Nanobody variants against a snake toxin-like domain

The target is a snake toxin/toxin-like domain-containing protein from Cyprinodontiformes: MRTVILAVLVFLLISQNEALRCYCGGKRRCSSSIETCVGSDSVCISASFYGVPNPFYFKGCYRERDCRTVNYPGISSASCCHSDLCNR

The starting nanobody, numbered sequentially along its chain, is: QVQLQESGGGLVQAGGSLRLSCAASGSISSFVMVGWYRQAPGKEREFVAAIFGSGAPAYRDSVKGRFTISRDNAKNTVYLQMNSLKPEDTAVYYCAALAFGGSRADHYWGQGTQVTVSS

A model of the two together, with the target as the first chain:
């Protein structure tokens, strides 16, 4: 009983440490310069839309499957990464 | 949550025209970007055209001069006028929107509409 409770508590603590954090900035509305991601499919993004009349950038939590849709030659460049605070 | 519905796809001869529509369940002027992507069989989804919150358009080079993106804010609808269509334009066309949500930025996708250009 006690050993199982301790193992569950340690497992929960380990699981808590795996929440991804990303820098948040640019055109994205940020409440803090760092945001904690929701969802196991999250990555950190840094994207620049340089090939538009009013260039902009954004950084933050993003859905991994959408990373490729943000990187278009002549219009935008984006990188996604999977480690804590990786999108400097 | 944003919902997007495409319409206007179909079969057309090379050199012909089609007009795609994307109706949104929210104000399209509040999005960072609304636009069109396409995917041909066995290929990756590729950017076609977008209109930004400012009203400015952007186009993939291969469609520039043939395709025109526009929006009607009152109808929450984005249009893609496709002229001088070629067989290589054959694909499923997806409407997409980039918006900044609470916990992350998200792309929202429509279900797609088939465009087939015969020679």
């Amino acid at each position: 009983m006690r050993t199982v409770i301790l193992a569950v508590l340690v497992f929960l603590l380990i699981s808590q440490n795996e929440a991804l954090r990303c820098y948040c900035g640019g055109k994205r509305r940020c409440s803090s310069s760092i945001e904690t991601c929701v969802g196991s499919d999250s990555v950190c993004i840094s994207a620049s839309f340089y090939g538009v009349p009013n260039p902009f950038y954004f950084k933050g939590c993003y859905r991994e499957r959408d990373c490729r849709t943000v990187n278009y030659p002549g219009i935008s460049s984006a990188s996604c990464c999977h480690s804590d605070l990786c999108n400097r | 949550q944003v919902q997007l519905q495409e319409s206007g796809g179909g079969l057309v001869q090379a050199g012909g025209s089609l007009r795609l529509s994307c109706a949104a369940s929210g104000s399209i002027s509040s999005f960072v970007m609304v636009g069109w992507y396409r995917q041909a069989p066995g290929k990756e989804r590729e950017f076609v055209a977008a209109i930004f919150g400012s009203g400015a358009p952007a186009y993939r080079d291969s469609v520039k001069g043939r395709f025109t993106i526009s929006r009607d804010n009152a109808k929450n609808t984005v249009y893609l006028q496709m002229n001088s269509l070629k067989p290589e334009d054959t694909a499923v066309y997806y409407c997409a929107a980039l918006a900044f949500g609470g916990s992350r930025a998200d792309h929202y996708w429509g279900q797609g509409t088939q465009v087939t250009v015969s020679s």

All structures and outcomes here are computational predictions about the interface, not measurements.

1. M33P, A58P and F100L together are predicted to be advantageous. In CDR3, L100 lies against target K27, R28 and F58, as the phenylalanine did, and adds backbone hydrogen bonds to target R28 and R29. The smaller side chain may let the two loops settle closer. In CDR2, P58 keeps alanine's contact with target I75, while P33 in CDR1 grazes target Y72. The three share the credit, and this variant becomes the parent.

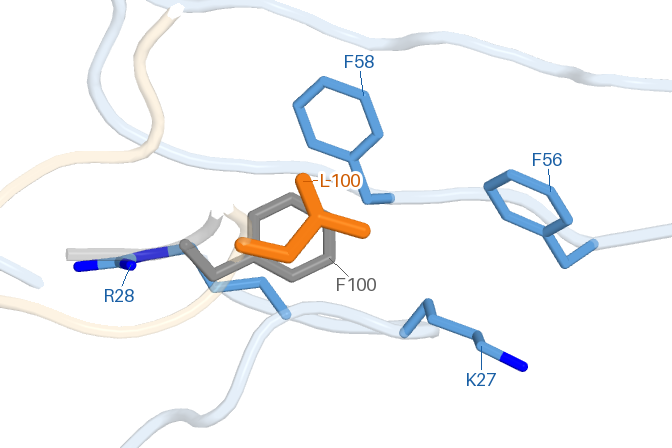
F100L is shown with the old side chain gray, the new one orange, and target K27, R28, F56 and F58 blue. The close-ups each come from a single predicted structure, whose polar contacts are dashed; the text goes by what most predictions agree on, which may be fewer bonds.

2. The CDR3 mutations S103T, D106E and H107T are predicted to be advantageous. E106 keeps the salt bridge to target R63 but no longer sits near target D66, so its extra length may relieve repulsion between the acids. T107 retains a hydrogen bond to target Y62 and trades contact with target T69 for D66. The backbone at 103 still bonds to target R28. All three are carried forward.

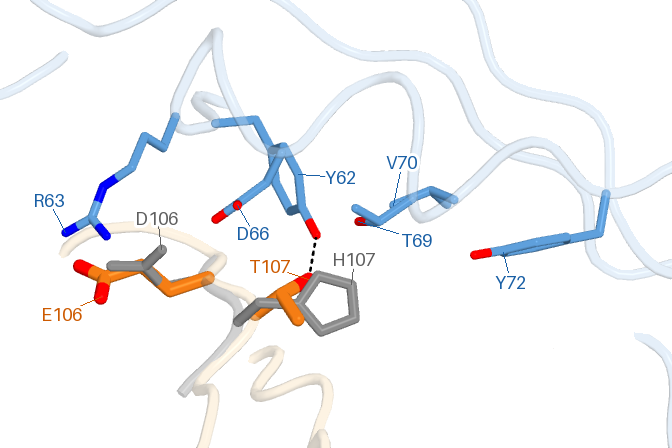
H107T and D106E appear beside target Y62, R63, D66 and T69.

3. V34I, in CDR1, is predicted to be advantageous. Neither side chain makes a lasting contact with the target, so the contacts do not explain the gain; better packing within the nanobody is one possibility. This variant is the new parent.

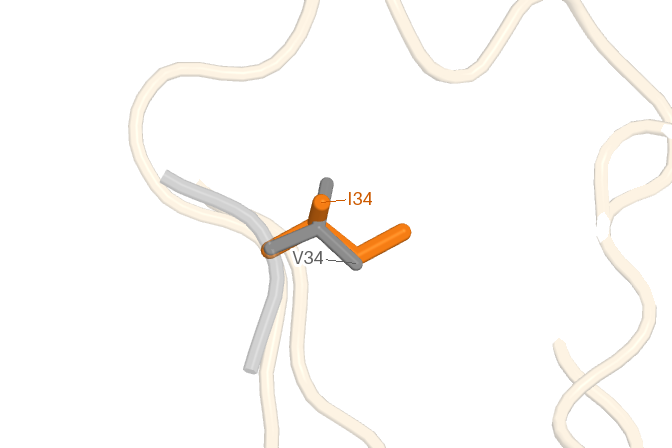
V34I is shown with no target residue near enough to draw.

4. Combining F31I, A56T and G102S is predicted to be severely damaging. In CDR3, S102 only brushes target R28 and R29, and the backbone hydrogen bonds from binder positions 100, 101 and 102 to target R28 all disappear. Their loss may contribute, although the mutations are not separated. Binder position 56 also loses a faint contact with target P53, while position 31 stays off the target. The parent is kept.

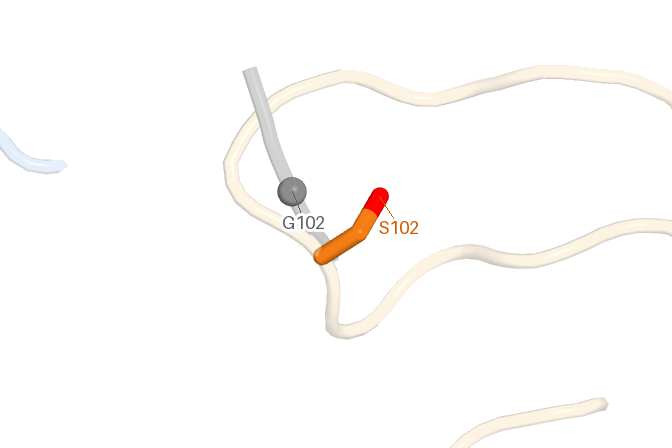
G102S is pictured without target residues, none being close enough.

5. A variant with G55E, L98F and L100I is predicted to be highly damaging. It has no reliably modelled binding position, so only the old contacts offer clues. In the parent, G55 skims target P53, L98 nestles against target F49, F58 and Y62, and L100 holds the target's K27 to R29 loop. A larger ring or a differently branched side chain might fit these surfaces poorly. None is retained.

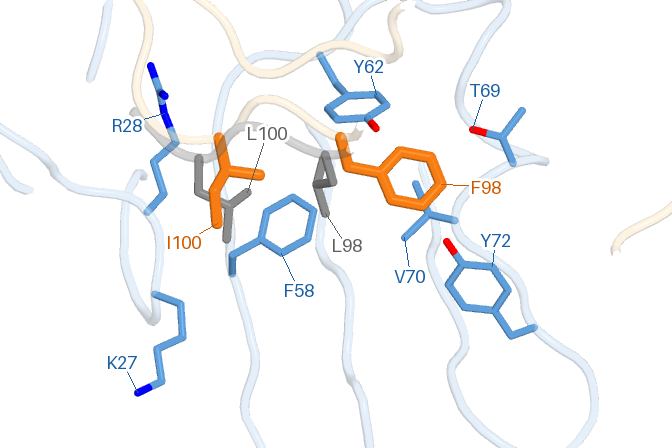
L100I and L98F are drawn with target K27, R28, F58 and Y62.

6. A105E alone is predicted to be severely damaging. The parent's CDR3 alanine rests on target F58 and Y62, while its backbone pairs with that of target C61. With glutamate, no convincing complex emerges. Probably this snug aromatic site has neither room for a long side chain nor a suitable partner for its charge. Alanine stays.

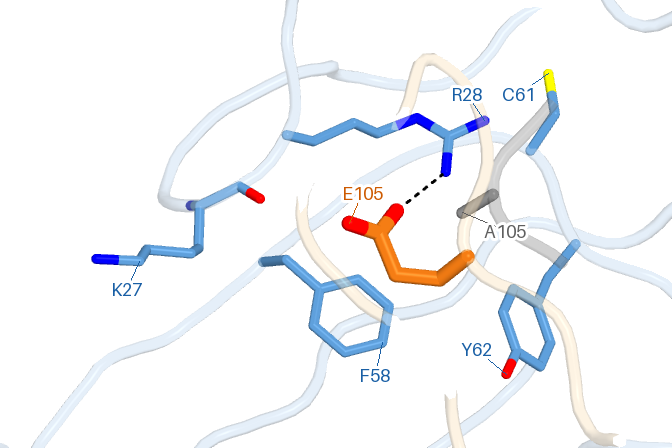
A105E is shown among target K27, R28, F58, C61 and Y62.

7. Together, A56T, A99Y and G102S are predicted to be strongly damaging. S102 leans on target R29 in place of glycine's backbone bond to target R28, and neither T56 nor Y99 engages the target. Farther away, framework E44 loses its salt bridge to target R68, and binder F47 and F52 lose hydrophobic contacts, suggesting a disturbance across the interface. The parent is unchanged.

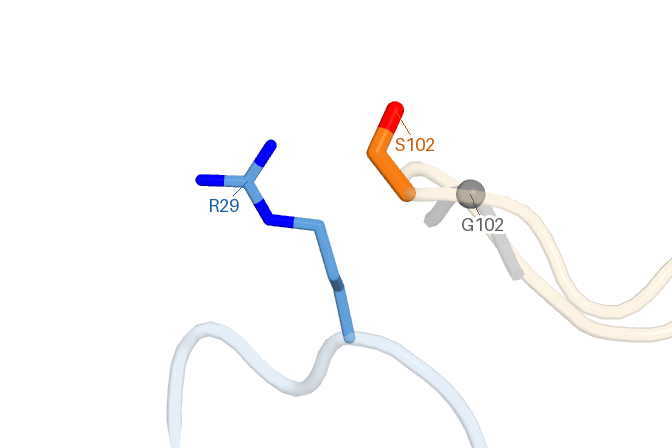
G102S appears near target R29, with the old binder laid onto the new pose.

8. R104T, in CDR3, is predicted to be damaging. The arginine forms a salt bridge with target D41, hydrogen-bonds to target S42 and the backbone of target V38, and lies along target C61 to R63. Threonine merely grazes target R28. Arginine's reach and charge seem worth its closeness to the positive target R63, and it remains in the parent.

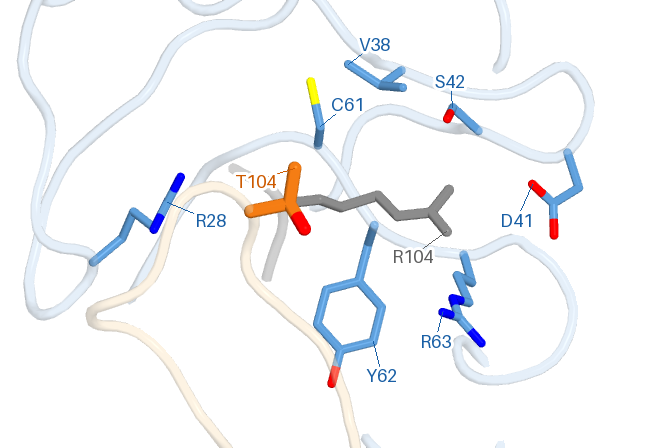
R104T is drawn with target R28, V38, D41, S42 and R63.

9. The set F52Y, P58K and E106T is predicted to be very damaging. In the parent, F52 of CDR2 sits among target F49, V52, F56 and I75. The variant docks differently, with Y52 and K58 both hydrogen-bonding to target N54, and T106 offers no replacement for the salt bridge to target R63. Losing both hydrophobic packing and a charge pair plausibly explains the result. The set is dropped.

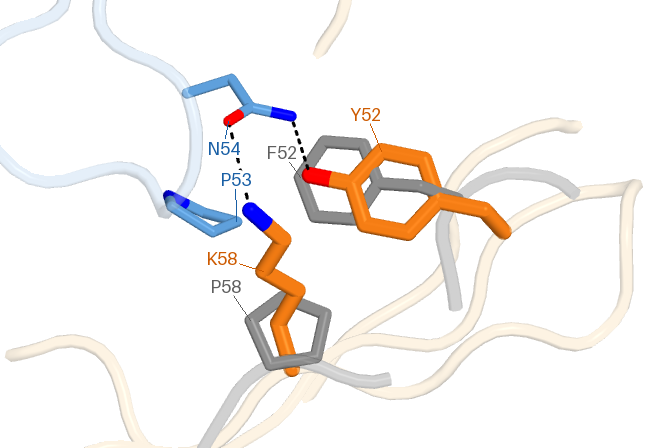
F52Y and P58K appear with target P53 and N54, the old binder overlaid on the new pose.

10. Pairing G53S with G102S is predicted to be damaging. Binder position 53 has no steady target contact either way. S102 keeps its backbone bond to target R28 here, but L100 and G101 lose theirs, and F52 parts from target F56. Either serine might restrict a loop shape that glycine allows. The parent stands.

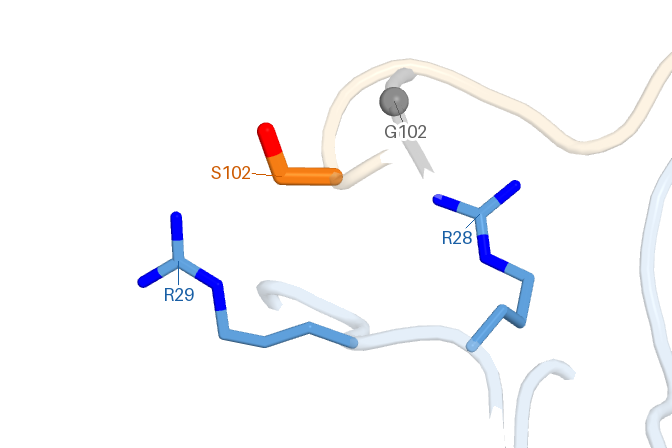
G102S is shown by target R28 and R29, with the old binder superimposed on the new pose.

11. V32G, G101A and R104S are predicted to be severely damaging in combination. Glycine removes the CDR1 valine's packing against target K27 and F56, and A101 lacks the backbone bond to target R28. S104 touches that same target residue but gives up arginine's polar network. The nanobody shifts, perhaps because several supports go at once, and framework Y37 loses its bond to target T69. None is carried forward.

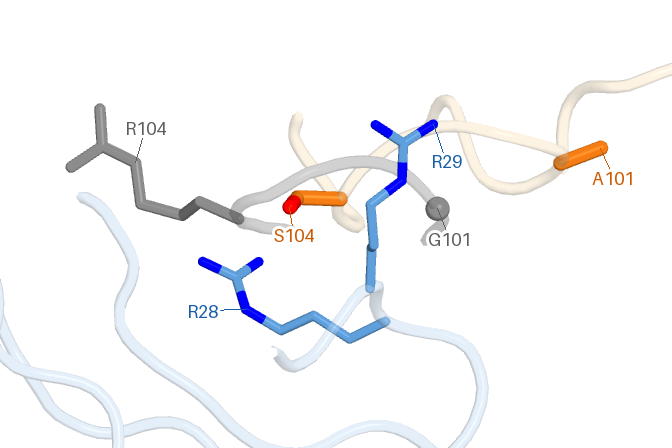
R104S and G101A appear with target R28 and R29, the old binder laid onto the new pose.

12. F31I with A56T is predicted to be damaging. Neither new residue holds the target, and although binder A105 loses contact with target F58, the contacts explain little. Variant 4 had this pair plus G102S and fared much worse than the same parent, so the serine appears to add harm in that setting. The parent is retained.

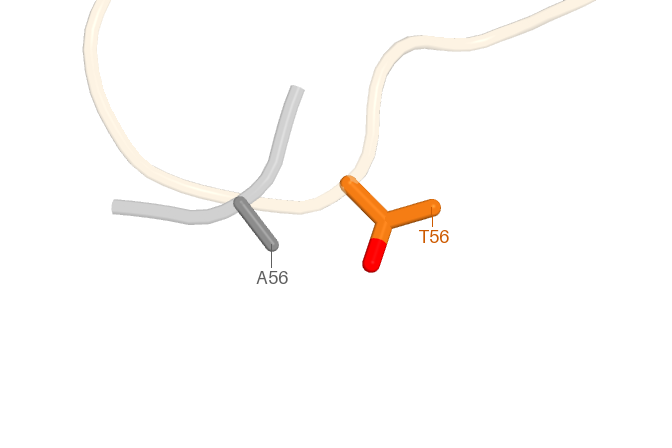
A56T is shown with no target residue within drawing range.

13. P57T with G102S is predicted to be tolerated, leaving the design about level with the parent. S102 loses the backbone bond to target R28, and position 57 in CDR2 stays off the target. Binder F47 and F52 give up some packing, while V32, A50 and S54 gain contacts with target F49, Y72 and P53, respectively. These changes may offset one another, and the cost of G102S seems to depend on its companions. The parent does not change.

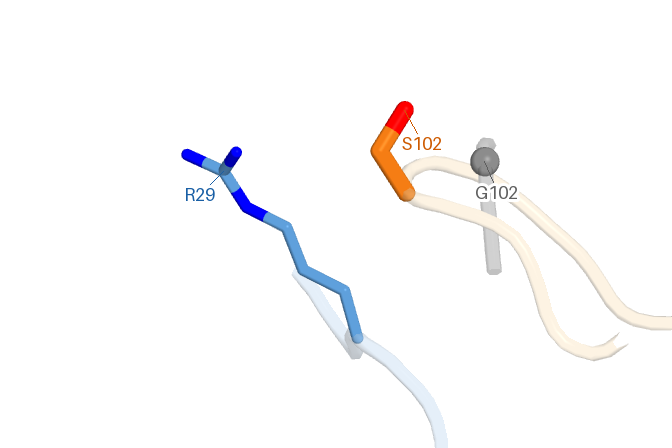
G102S is pictured beside target R29, with the old binder overlaid on the new pose.

14. The combination of F52R, S54D and E106D is predicted to be highly damaging. R52 bonds to the backbone of target G74 but keeps only target I75 among phenylalanine's hydrophobic partners. D54 loses serine's hydrogen bond to target N54. D106 still pairs with target R63, yet again lies near target D66. Both a charge on the hydrophobic patch and renewed repulsion could contribute. The variant is set aside.

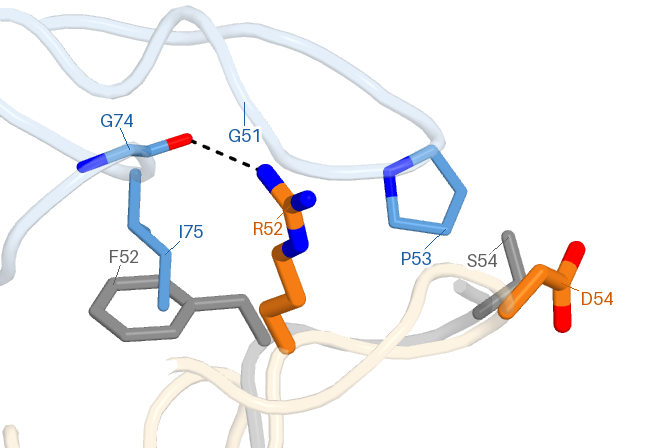
F52R and S54D appear with target G51, P53, G74 and I75, the old binder superimposed on the new pose.

15. L100K, G102Y and T103Y are predicted to be severely damaging. All three parent residues hydrogen-bond through their backbones to target R28, whereas the variant cannot be placed with confidence. Lysine beside the target's positive K27, R28 and R29 may be repelled, and the tyrosines may crowd a close backbone approach. The parent is kept.

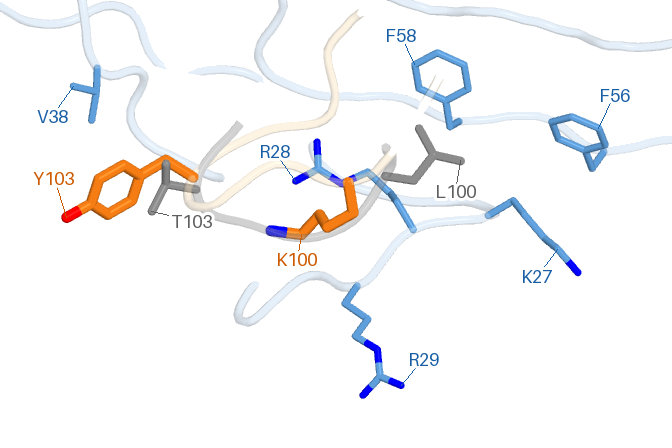
L100K and T103Y are drawn with target K27, R28, R29, V38 and F58.

16. A56T together with P57T is predicted to be advantageous. T56 lightly touches target G51, V52, P53 and I75, where alanine reached only P53; T57 makes no steady contact. As in variant 13, binder V32, A50 and S54 gain packing, though F47, F52 and L98 each lose some. Both variants remove P57, which may let CDR2 settle differently, but neither mutation is tested alone. The pair joins the parent.

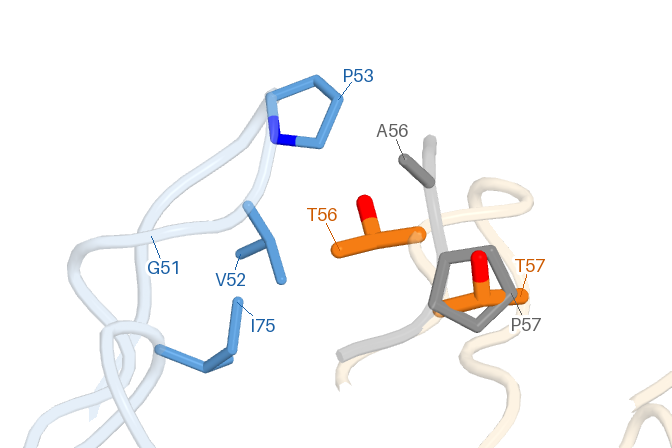
A56T and P57T are shown with target G51, V52, P53 and I75, the old binder laid onto the new pose.

17. In CDR1, V32M with P33Y is predicted to be strongly damaging. The parent's V32 fits against target F49 and F56, and its P33 against target Y72. No dependable arrangement is found for the variant, possibly because larger side chains overfill the space beside those rings. Both mutations are discarded.

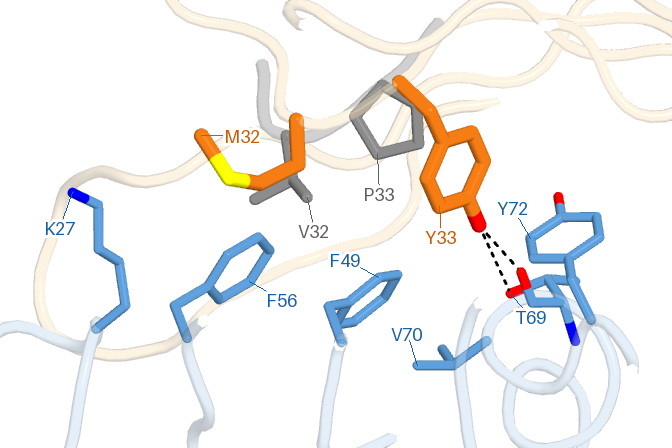
V32M and P33Y appear among target K27, F49, F56 and Y72.

18. V32T, F52Y and R104T together are predicted to be very damaging. T32, similar to valine in size but polar, loses contact with target F49 and F56. Y52 keeps most of phenylalanine's partners but leaves target Y72, as do binder P33 and A50. T104 bonds to the target backbone at C61 instead of V38. Added polarity on the aromatic patch may compound the cost seen earlier for R104T alone. The parent remains.

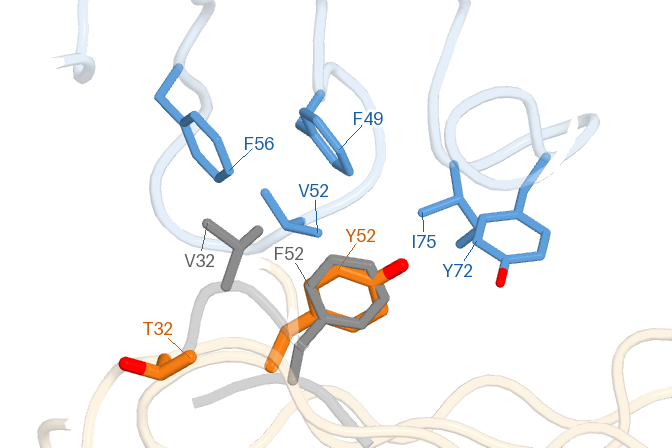
F52Y and V32T are drawn with target F49, V52, F56, Y72 and I75.

The best design is variant 16, predicted to be far better than the start. It carries M33P, V34I, A56T, P57T, A58P, F100L, S103T, D106E and H107T: QVQLQESGGGLVQAGGSLRLSCAASGSISSFVPIGWYRQAPGKEREFVAAIFGSGTTPYRDSVKGRFTISRDNAKNTVYLQMNSLKPEDTAVYYCAALALGGTRAETYWGQGTQVTVSS

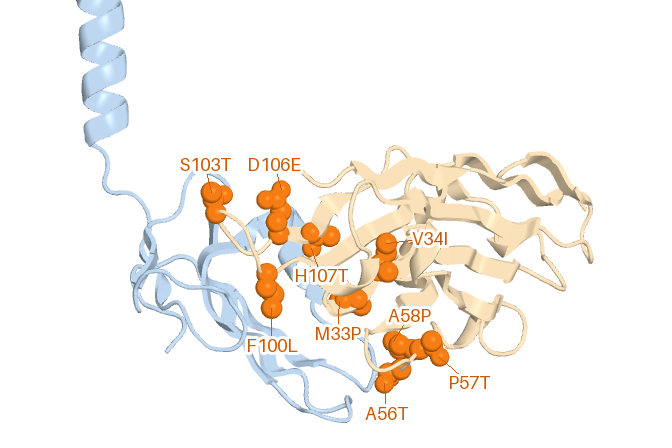
The whole final complex shows the target pale blue, the binder pale orange, and side chains that differ from the start as orange spheres.

Against this target, the predictions favor nonpolar side chains on its F49, V52, F56, Y72 and I75: compact V32, P33 and P58, and aromatic F47 and F52. In CDR3, they favor L98 and a small A105 against the target's F58 and Y62 surface, with L100 and small neighbors offering their backbones to target R28. Polar support comes from a long R104 reaching target V38, E106 and E44 pairing with target R63 and R68, and Y37, T107 and W109 hydrogen-bonding around target Y62, D66 and T69. I34 and the T56 and T57 pair are favored despite little direct contact.

The predictions most directly disfavor glutamate at binder position 105 and threonine at 104. Less certainly, since these mutations came in groups, they argue against polarity or charge at 32 and 52, a positive charge at 100, and extra bulk at 32, 33, 98, 102 and 103.